# Minibinder mutations at a strand and loop surface of an Actinomycetospora enzyme

This site mixes hydrophobic side chains on strands with loops rich in prolines, histidines and charged residues. The chemical problem is to cover the nonpolar surface without depriving nearby polar groups of partners. The target is a catechol 2,3-dioxygenase-like lactoylglutathione lyase family enzyme from Actinomycetospora, and the binder is an 80-residue minibinder. All structures and effects on binding described here are computed rather than measured.

Target sequence: MTSTDSRPAFGGFHHVAVTASDVETSVAWYQRVFGMDRLPPRFPHHGPDAKGYATVLVEPETGMCLAVEHHPDNDGVPADELRCGVDHIAFAMVSRDAMDSWASWLDSLGIAHSGVVDATDPAPYSALVFRDPDNVQLELFHMDQG

Starting binder: GRPLSPHFMISLAQYLAVLAGGSDNEVIVEEMKREGIPDSLDGFIDWLREQLKSDDITDDERALFKFLLEKAEEKRRAQQ

Structure prediction before any mutation:
């Protein structure tokens, strides 16, 4: 399409960022759960009054990028999806069998989760929900190609 | 000349997944092409080694390039 009335192209999500009350705790948690690599530098926030930084994690097989954000003024209040904002982050599972394997993996780490829930409305899918250290809702998601 | 922005350093890390065959991130591929970064794992390893010879890179850049070189060499061994 070469229309001057259409939005410009973009590449989808580049990364997701989560605020952490304790960056090192959250980084270690995401490394343990997802096998992500921590990039060596810290990435300072931009702007004249910026006081924080990001620690950036990249998952080596997929290239998935997650930033764990430090804000010195963070009040330590856990995430709550009843407040307007990002409700959850969903991660794609390659198969329904992967859902069961991940449930077992989380069990082996002692991480509480919902168990795999299979649903059919509005279409067949499977989901499993759990929480990061600051109560950010995370979801593993699989939908059959119909 | 080539100061690396924080975002470009992240892009280099994501590029390794592309070169290893685990990602199809076209935005990263086009960015690397514009910057003259090699489009193969072997070429990227050579490029990283060359960057590490420079005295002009920052400590953060050196740490990143060493990290990426180790990971890229690991990926290459796994493919052979």
């Amino acid at each position: 399409m070469t229309s001057t009335d259409s939005r410009p192209a973009f590449g989808g999500f580049h990364h997701v960022a989560v605020t952490a009350s304790d960056v090192e705790t959250s980084v270690a948690w995401y490394q343990r759960v997802f096998g992500m690599d921590r990039l060596p530098p810290r990435f300072p926030h931009h702007g004249p009054d910026a006081k924080g930084y990001a620690t950036v994690l990249v998952e080596p097989e997929t290239g998935m990028c997650l930033a764990v954000e430090h804000h010195p003024d963070n009040d330590g209040v856990p995430a709550d999806e009843l407040r307007c904002g990002v409700d959850h982050i969903a991660f794609a599972m390659v198969s329904r069998d992967a859902m069961d394997s991940w449930a077992s993996w989380l069990d082996s780490l002692g991480i509480a989760h919902s168990g795999v829930v299979d649903a059919t409305d509005p279409a067949p899918y499977s989901a499993l929900v759990f929480r990061d250290p600051d109560n950010v809702q995370l979801e593993l998601f699989h939908m059959d190609q119909g | 000349g080539r100061p690396l922005s924080p975002h470009f350093m992240i892009s280099l890390a994501q590029y390794l997944a592309v070169l290893a065959g685990g990602s199809d991130n076209e935005v990263i591929v086009e960015e690397m092409k514009r910057e003259g970064i090699p489009d193969s794992l072997d070429g990227f390893i050579d490029w990283l080694r060359e960057q590490l010879k420079s005295d002009d890179i920052t400590d953060d850049e050196r740490a990143l390039f060493k990290f990426l070189l180790e990971k890229a060499e690991e990926k290459r061994r796994a493919q052979q």

At the start, binder helix 1 places P6, M9, I10 and A13 against a patch formed by target L39, F43 and V56, with binder Q14 supplying hydrogen bonds. Helix 4 meets target D37, P40 and P41 through D60, A63, F67 and K71. Each trial mutates the baseline, the best design so far, and is compared with it.

## Trial 1: P6Y, Q14K and L64M

Together, P6Y, Q14K and L64M are expected to improve binding. Binder Y6 keeps proline's contact with target F43 and also reaches P44. Like the glutamine it replaces, binder K14 hydrogen-bonds to target H14 and G63, now through the backbone of both, and its long chain also lies against H14 and C65. On helix 4, M64 settles onto target L39, which leucine only grazes.

Fuller packing plausibly explains the gain, though each mutation's share is unknown. All three enter the baseline.

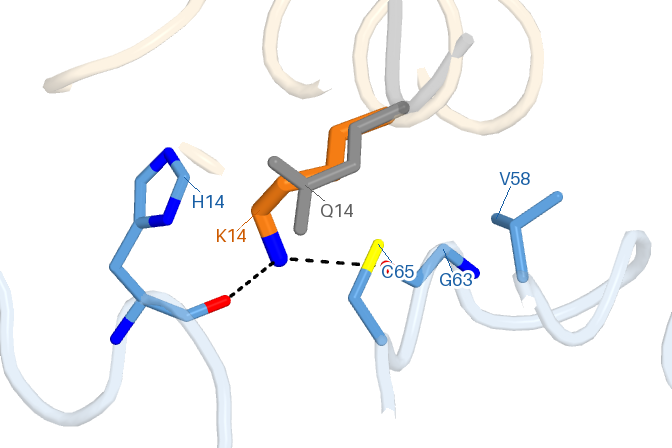
Binder Q14K beside target H14, G63 and C65, with the old side chain in gray, the new one in orange and target residues in blue. In every panel, a dashed line is a polar contact in that particular model; only those that persist from model to model count as bonds in the text.

## Trial 2: I10L

Due to I10L, the predicted interaction is undermined. Isoleucine at this helix 1 position spans target H14, F43, V56 and C65, whereas leucine keeps only H14 and C65. Binder A13 also loses target V58. The isomers are similar in size and hydrophobicity, so the position of the branch probably matters. The baseline keeps I10.

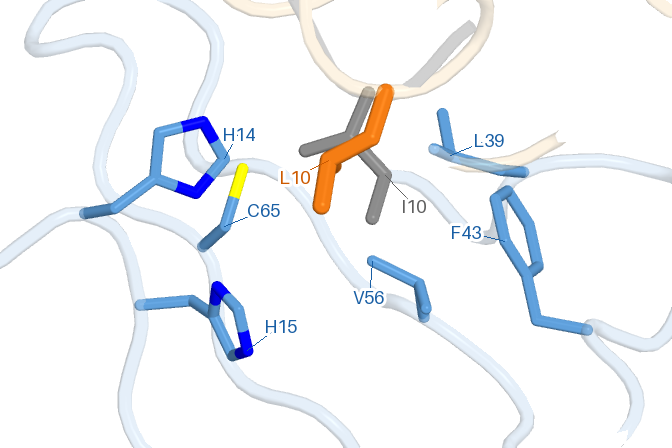
Binder I10L among target H14, F43, V56 and C65.

## Trial 3: M64F, F67Y and K75H

M64F, F67Y and K75H, all on helix 4, leave the binder's modelled hold on the target much looser than the baseline's. Binder F64 still meets target L39, and binder Y67 adds a hydrogen bond to target D37. Binder H75, however, gives up lysine's salt bridge to target E61 and its hydrogen bond to the P60 backbone.

Helix 1 also loses packing against target F43 and L39, so the cost may be spread across both helices. None of these mutations is kept.

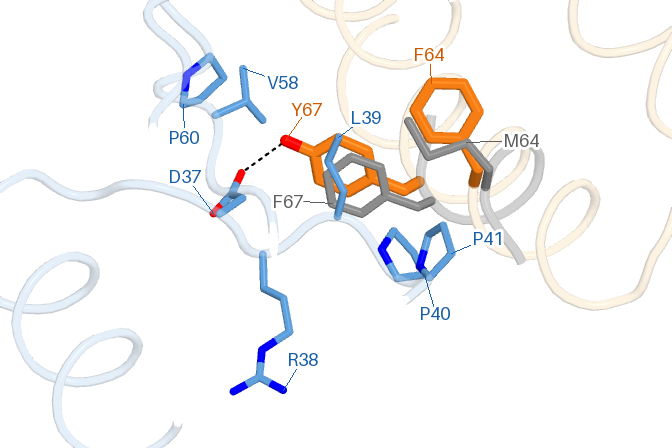
Binder F67Y and M64F near target D37, L39, P40 and V58.

## Trial 4: F67R

The outcome of F67R is a predicted loss of binding. Phenylalanine covers target D37, L39 and P40. Arginine forms a salt bridge with D37 and retains P40 but leaves L39, while helix 1 loses packing on target H14 and C65. The new charge pair apparently cannot replace the ring's nonpolar contact, and binder F67 stays.

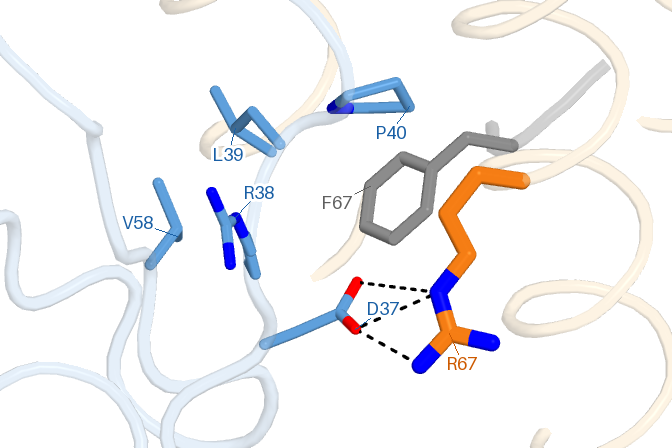
Binder F67R beside target D37, L39 and P40.

## Trial 5: G1R and I10M

The variant with G1R and I10M has a tighter computed grip than the baseline. Binder M10 keeps isoleucine's contacts with target H14, F43, V56 and C65 and adds H15, suggesting that a flexible, unbranched chain fits this patch well. Binder position 1, in a loop, has no lasting target contact as either residue, although a contribution from arginine cannot be excluded. Both mutations carry forward.

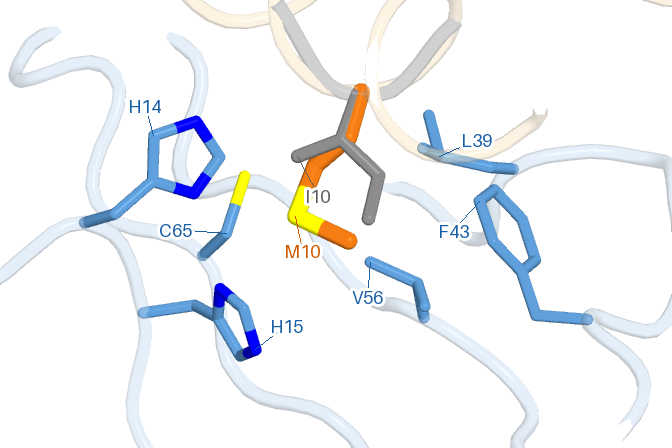
Binder I10M among target H14, H15, F43, V56 and C65.

## Trial 6: A13L, A63I and F67Y

A13L, A63I and F67Y are expected to weaken binding greatly. Binder L13 meets target L39 and V58, as alanine does, and binder I63 extends from target P40 to P41. Binder Y67 gains a hydrogen bond to target D37 but loses P40.

Elsewhere, binder Y6 loses target P41 and P44, and binder M10 loses target F43. The added bulk may shift helix 1 out of position. The baseline is unchanged.

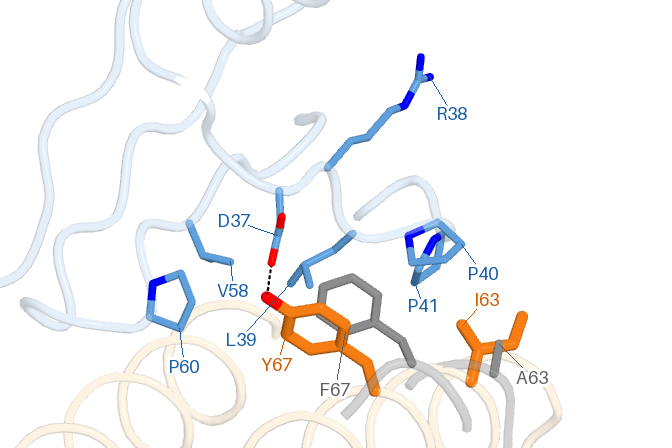
Binder F67Y and A63I along target D37, L39, P40 and P41.

## Trial 7: E73L

With E73L, the modelled interaction is essentially undisturbed. Neither glutamate nor leucine at this helix 4 position makes a persistent contact with the target, which probably explains why removing the charge matters so little. The mutation is not retained.

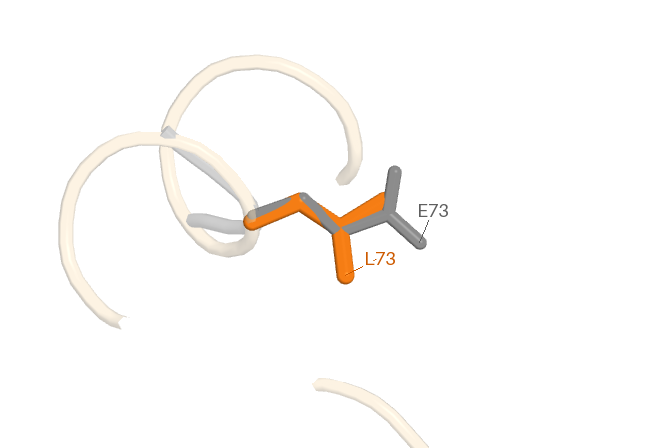
Binder E73L, with no target residue near enough to be drawn.

## Trial 8: K14Y, A17H and K71R

K14Y, A17H and K71R leave the predicted hold far looser than the baseline's. Binder Y14 only brushes target G63, losing lysine's backbone hydrogen bonds and packing. Farther along helix 1, H17 meets target T62 and G63 more closely than alanine and hydrogen-bonds to the T62 backbone. Binder R71 preserves the salt bridge to target D37.

The loss at position 14 is a plausible cause, but it is not isolated here. All three mutations are discarded.

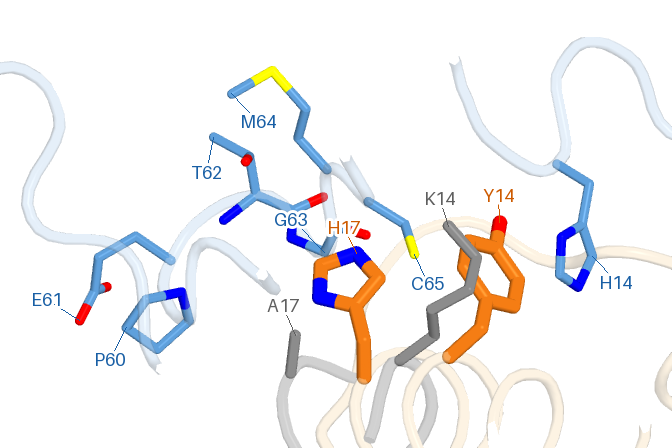
Binder A17H and K14Y near target H14, T62, G63 and C65.

## Trial 9: Y6M and A17T

The computed outcome of Y6M with A17T is a loss of binding. Binder M6 keeps target F43 and gains V56 but gives up tyrosine's contacts with P41 and P44. Binder T17 rests against target P60, T62 and G63, which alanine hardly reaches.

Binder M10 and A13 also lose target F43 and L39, respectively. Aromatic rings often stack well against proline, so removing tyrosine may cost more than the new contacts return. Neither mutation is kept.

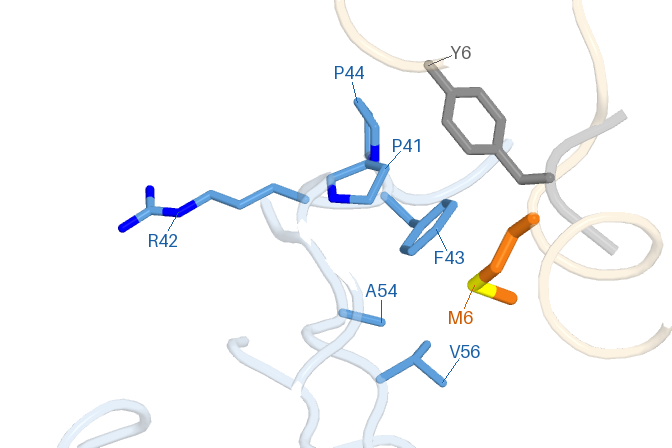
Binder Y6M beside target P41, F43, P44 and V56.

## Trial 10: K14N

The K14N variant's predicted grip on the target is looser than before. Asparagine keeps the backbone hydrogen bond to target G63 and sits against that residue, but loses the bond to target H14 and the packing on H14 and C65. It seems too short to bridge these parts of the site. Lysine remains in the baseline.

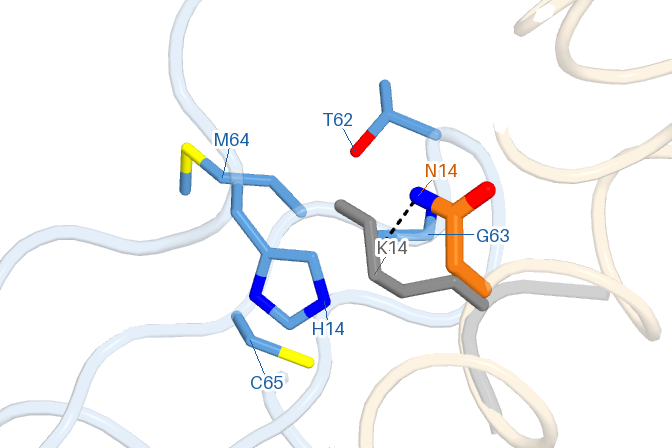
Binder K14N facing target H14, G63 and C65.

## Trial 11: Y6P and M10I

Y6P and M10I, both returns to starting residues, are expected to weaken binding. Binder P6 retains target F43 without P41 or P44, and binder I10 retains target F43 and V56 without H14, H15 or C65. Helix 1 thus covers less of the site, a likely reason for the decline. The baseline keeps Y6 and M10.

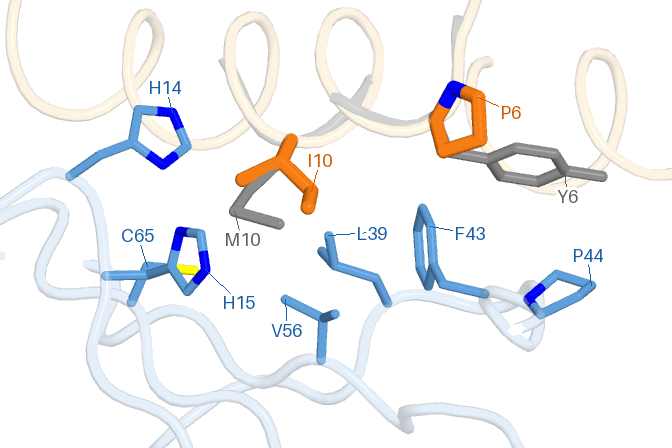
Binder M10I and Y6P near target H14, H15, F43, P44, V56 and C65.

## Trial 12: H7Y and M64V

Due to H7Y and M64V, the computed interaction is undermined. On helix 1, Y7 gains packing and a hydrogen bond with target H46, which histidine only skims. Binder V64 contacts target P41 in place of L39, and binder S11 loses its hydrogen bond to target H14. These losses may outweigh the gains, but the two mutations cannot be judged separately. Both are dropped.

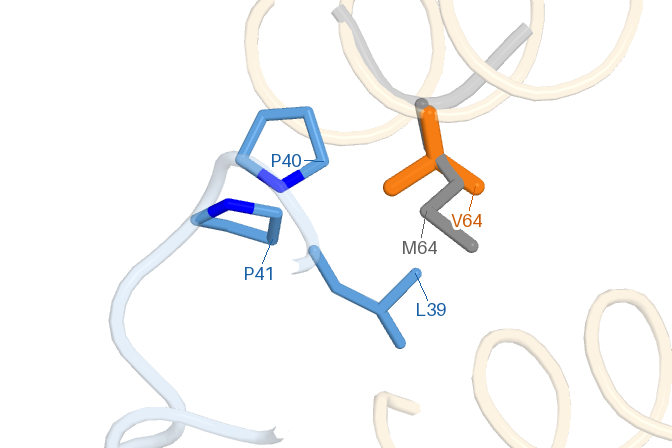
Binder M64V beside target L39, P40 and P41.

## Trial 13: M9Y and K14T

M9Y and K14T leave the modelled hold much looser than the baseline's. Binder M9 makes only a glancing contact with target P41, whereas Y9 lies against target F43. Meanwhile binder M10 loses F43 and binder Y6 loses target P41 and P44, perhaps through crowding.

Binder T14, like asparagine, keeps target G63 but loses H14 and C65. Either mutation could contribute, and neither carries forward.

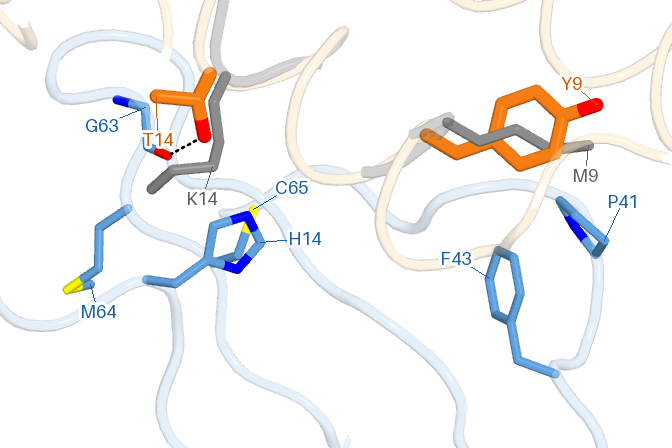
Binder K14T and M9Y near target H14, P41, F43, G63 and C65.

## Trial 14: S11D

The outcome of S11D is a predicted gain in binding. Both serine and aspartate at this helix 1 position hydrogen-bond to target H14, and the only other change is that binder V27 loses target G11. The contacts alone therefore do not explain the gain, although a carboxylate may be a stronger hydrogen-bond acceptor than a hydroxyl. D11 joins the baseline.

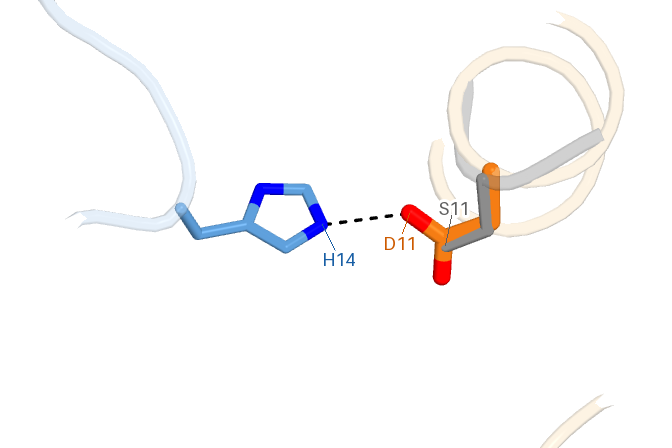
Binder S11D next to target H14.

## Trial 15: Y6P

The Y6P variant's computed grip is looser than before. Proline again touches target F43 but misses P41 and P44, and binder M10 loses F43. Because the mutation stands alone this time, it supports the inference that tyrosine helps by spanning the target's proline-rich loop. Binder Y6 stays.

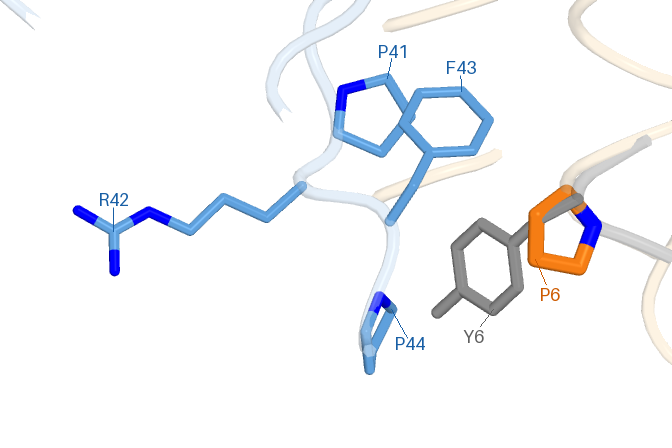
Binder Y6P beside target P41, F43 and P44.

## Trial 16: K14H, A17L and A63E

K14H, A17L and A63E are expected to weaken binding sharply. Histidine at binder position 14 loses lysine's hydrogen bonds and only grazes target H14, G63 and C65. Binder L17 gains packing on target P60 and G63, while binder E63 largely loses alanine's contact with target P40.

Lost backbone bonds and a charge placed near a nonpolar proline could both be costly. The baseline stands.

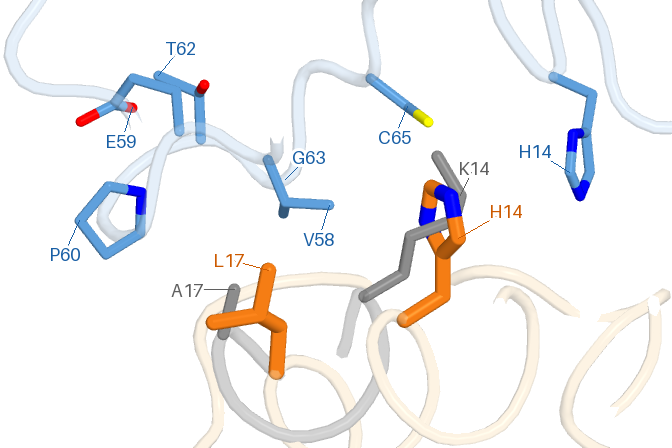
Binder K14H and A17L near target H14, P60, G63 and C65.

## The final design and what the target favors

The best design comes from trial 14 and carries G1R, P6Y, I10M, S11D, Q14K and L64M. It is predicted to bind far better than the start, and its interface is modelled with confidence.

Final binder: RRPLSYHFMMDLAKYLAVLAGGSDNEVIVEEMKREGIPDSLDGFIDWLREQLKSDDITDDERAMFKFLLEKAEEKRRAQQ

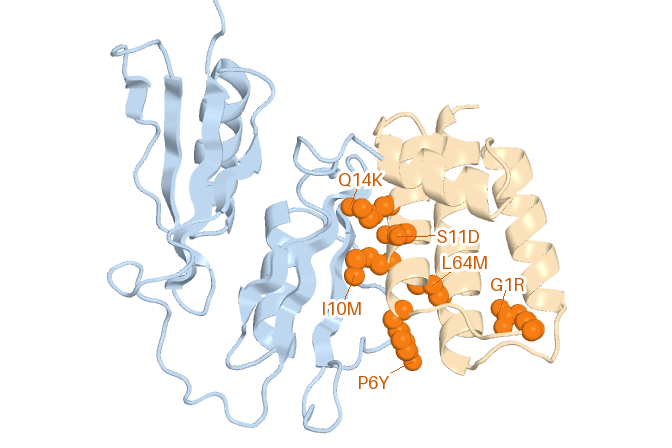
The final complex, with the target in pale blue, the binder in pale orange and side chains that differ from the start as orange spheres.

On binder helix 1, the predictions favor tyrosine at 6 across target P41, F43 and P44, and a flexible methionine at 10 among target H15, F43, V56 and C65. They favor aspartate at 11 beside target H14, and at 14 a lysine long enough to bond with the backbones of target H14 and G63. The small binder A13 rests on target L39 and V58.

On helix 4, the favored design covers target L39 and P40 with nonpolar A63, M64 and F67, and sets D60 against target P41. Binder K71 and K75 pair with target D37 and E61, respectively. Of these binder positions, only 67 is tested alone.

The predictions argue against proline at binder position 6, leucine at 10, a shorter polar residue at 14 and arginine at 67. Rings at 14 and added bulk at 9, 13, 63 or 67 also fare poorly, though only in combined mutations. Overall, they favor preserving the target's nonpolar packing and backbone hydrogen bonds over trading them for new polar contacts elsewhere.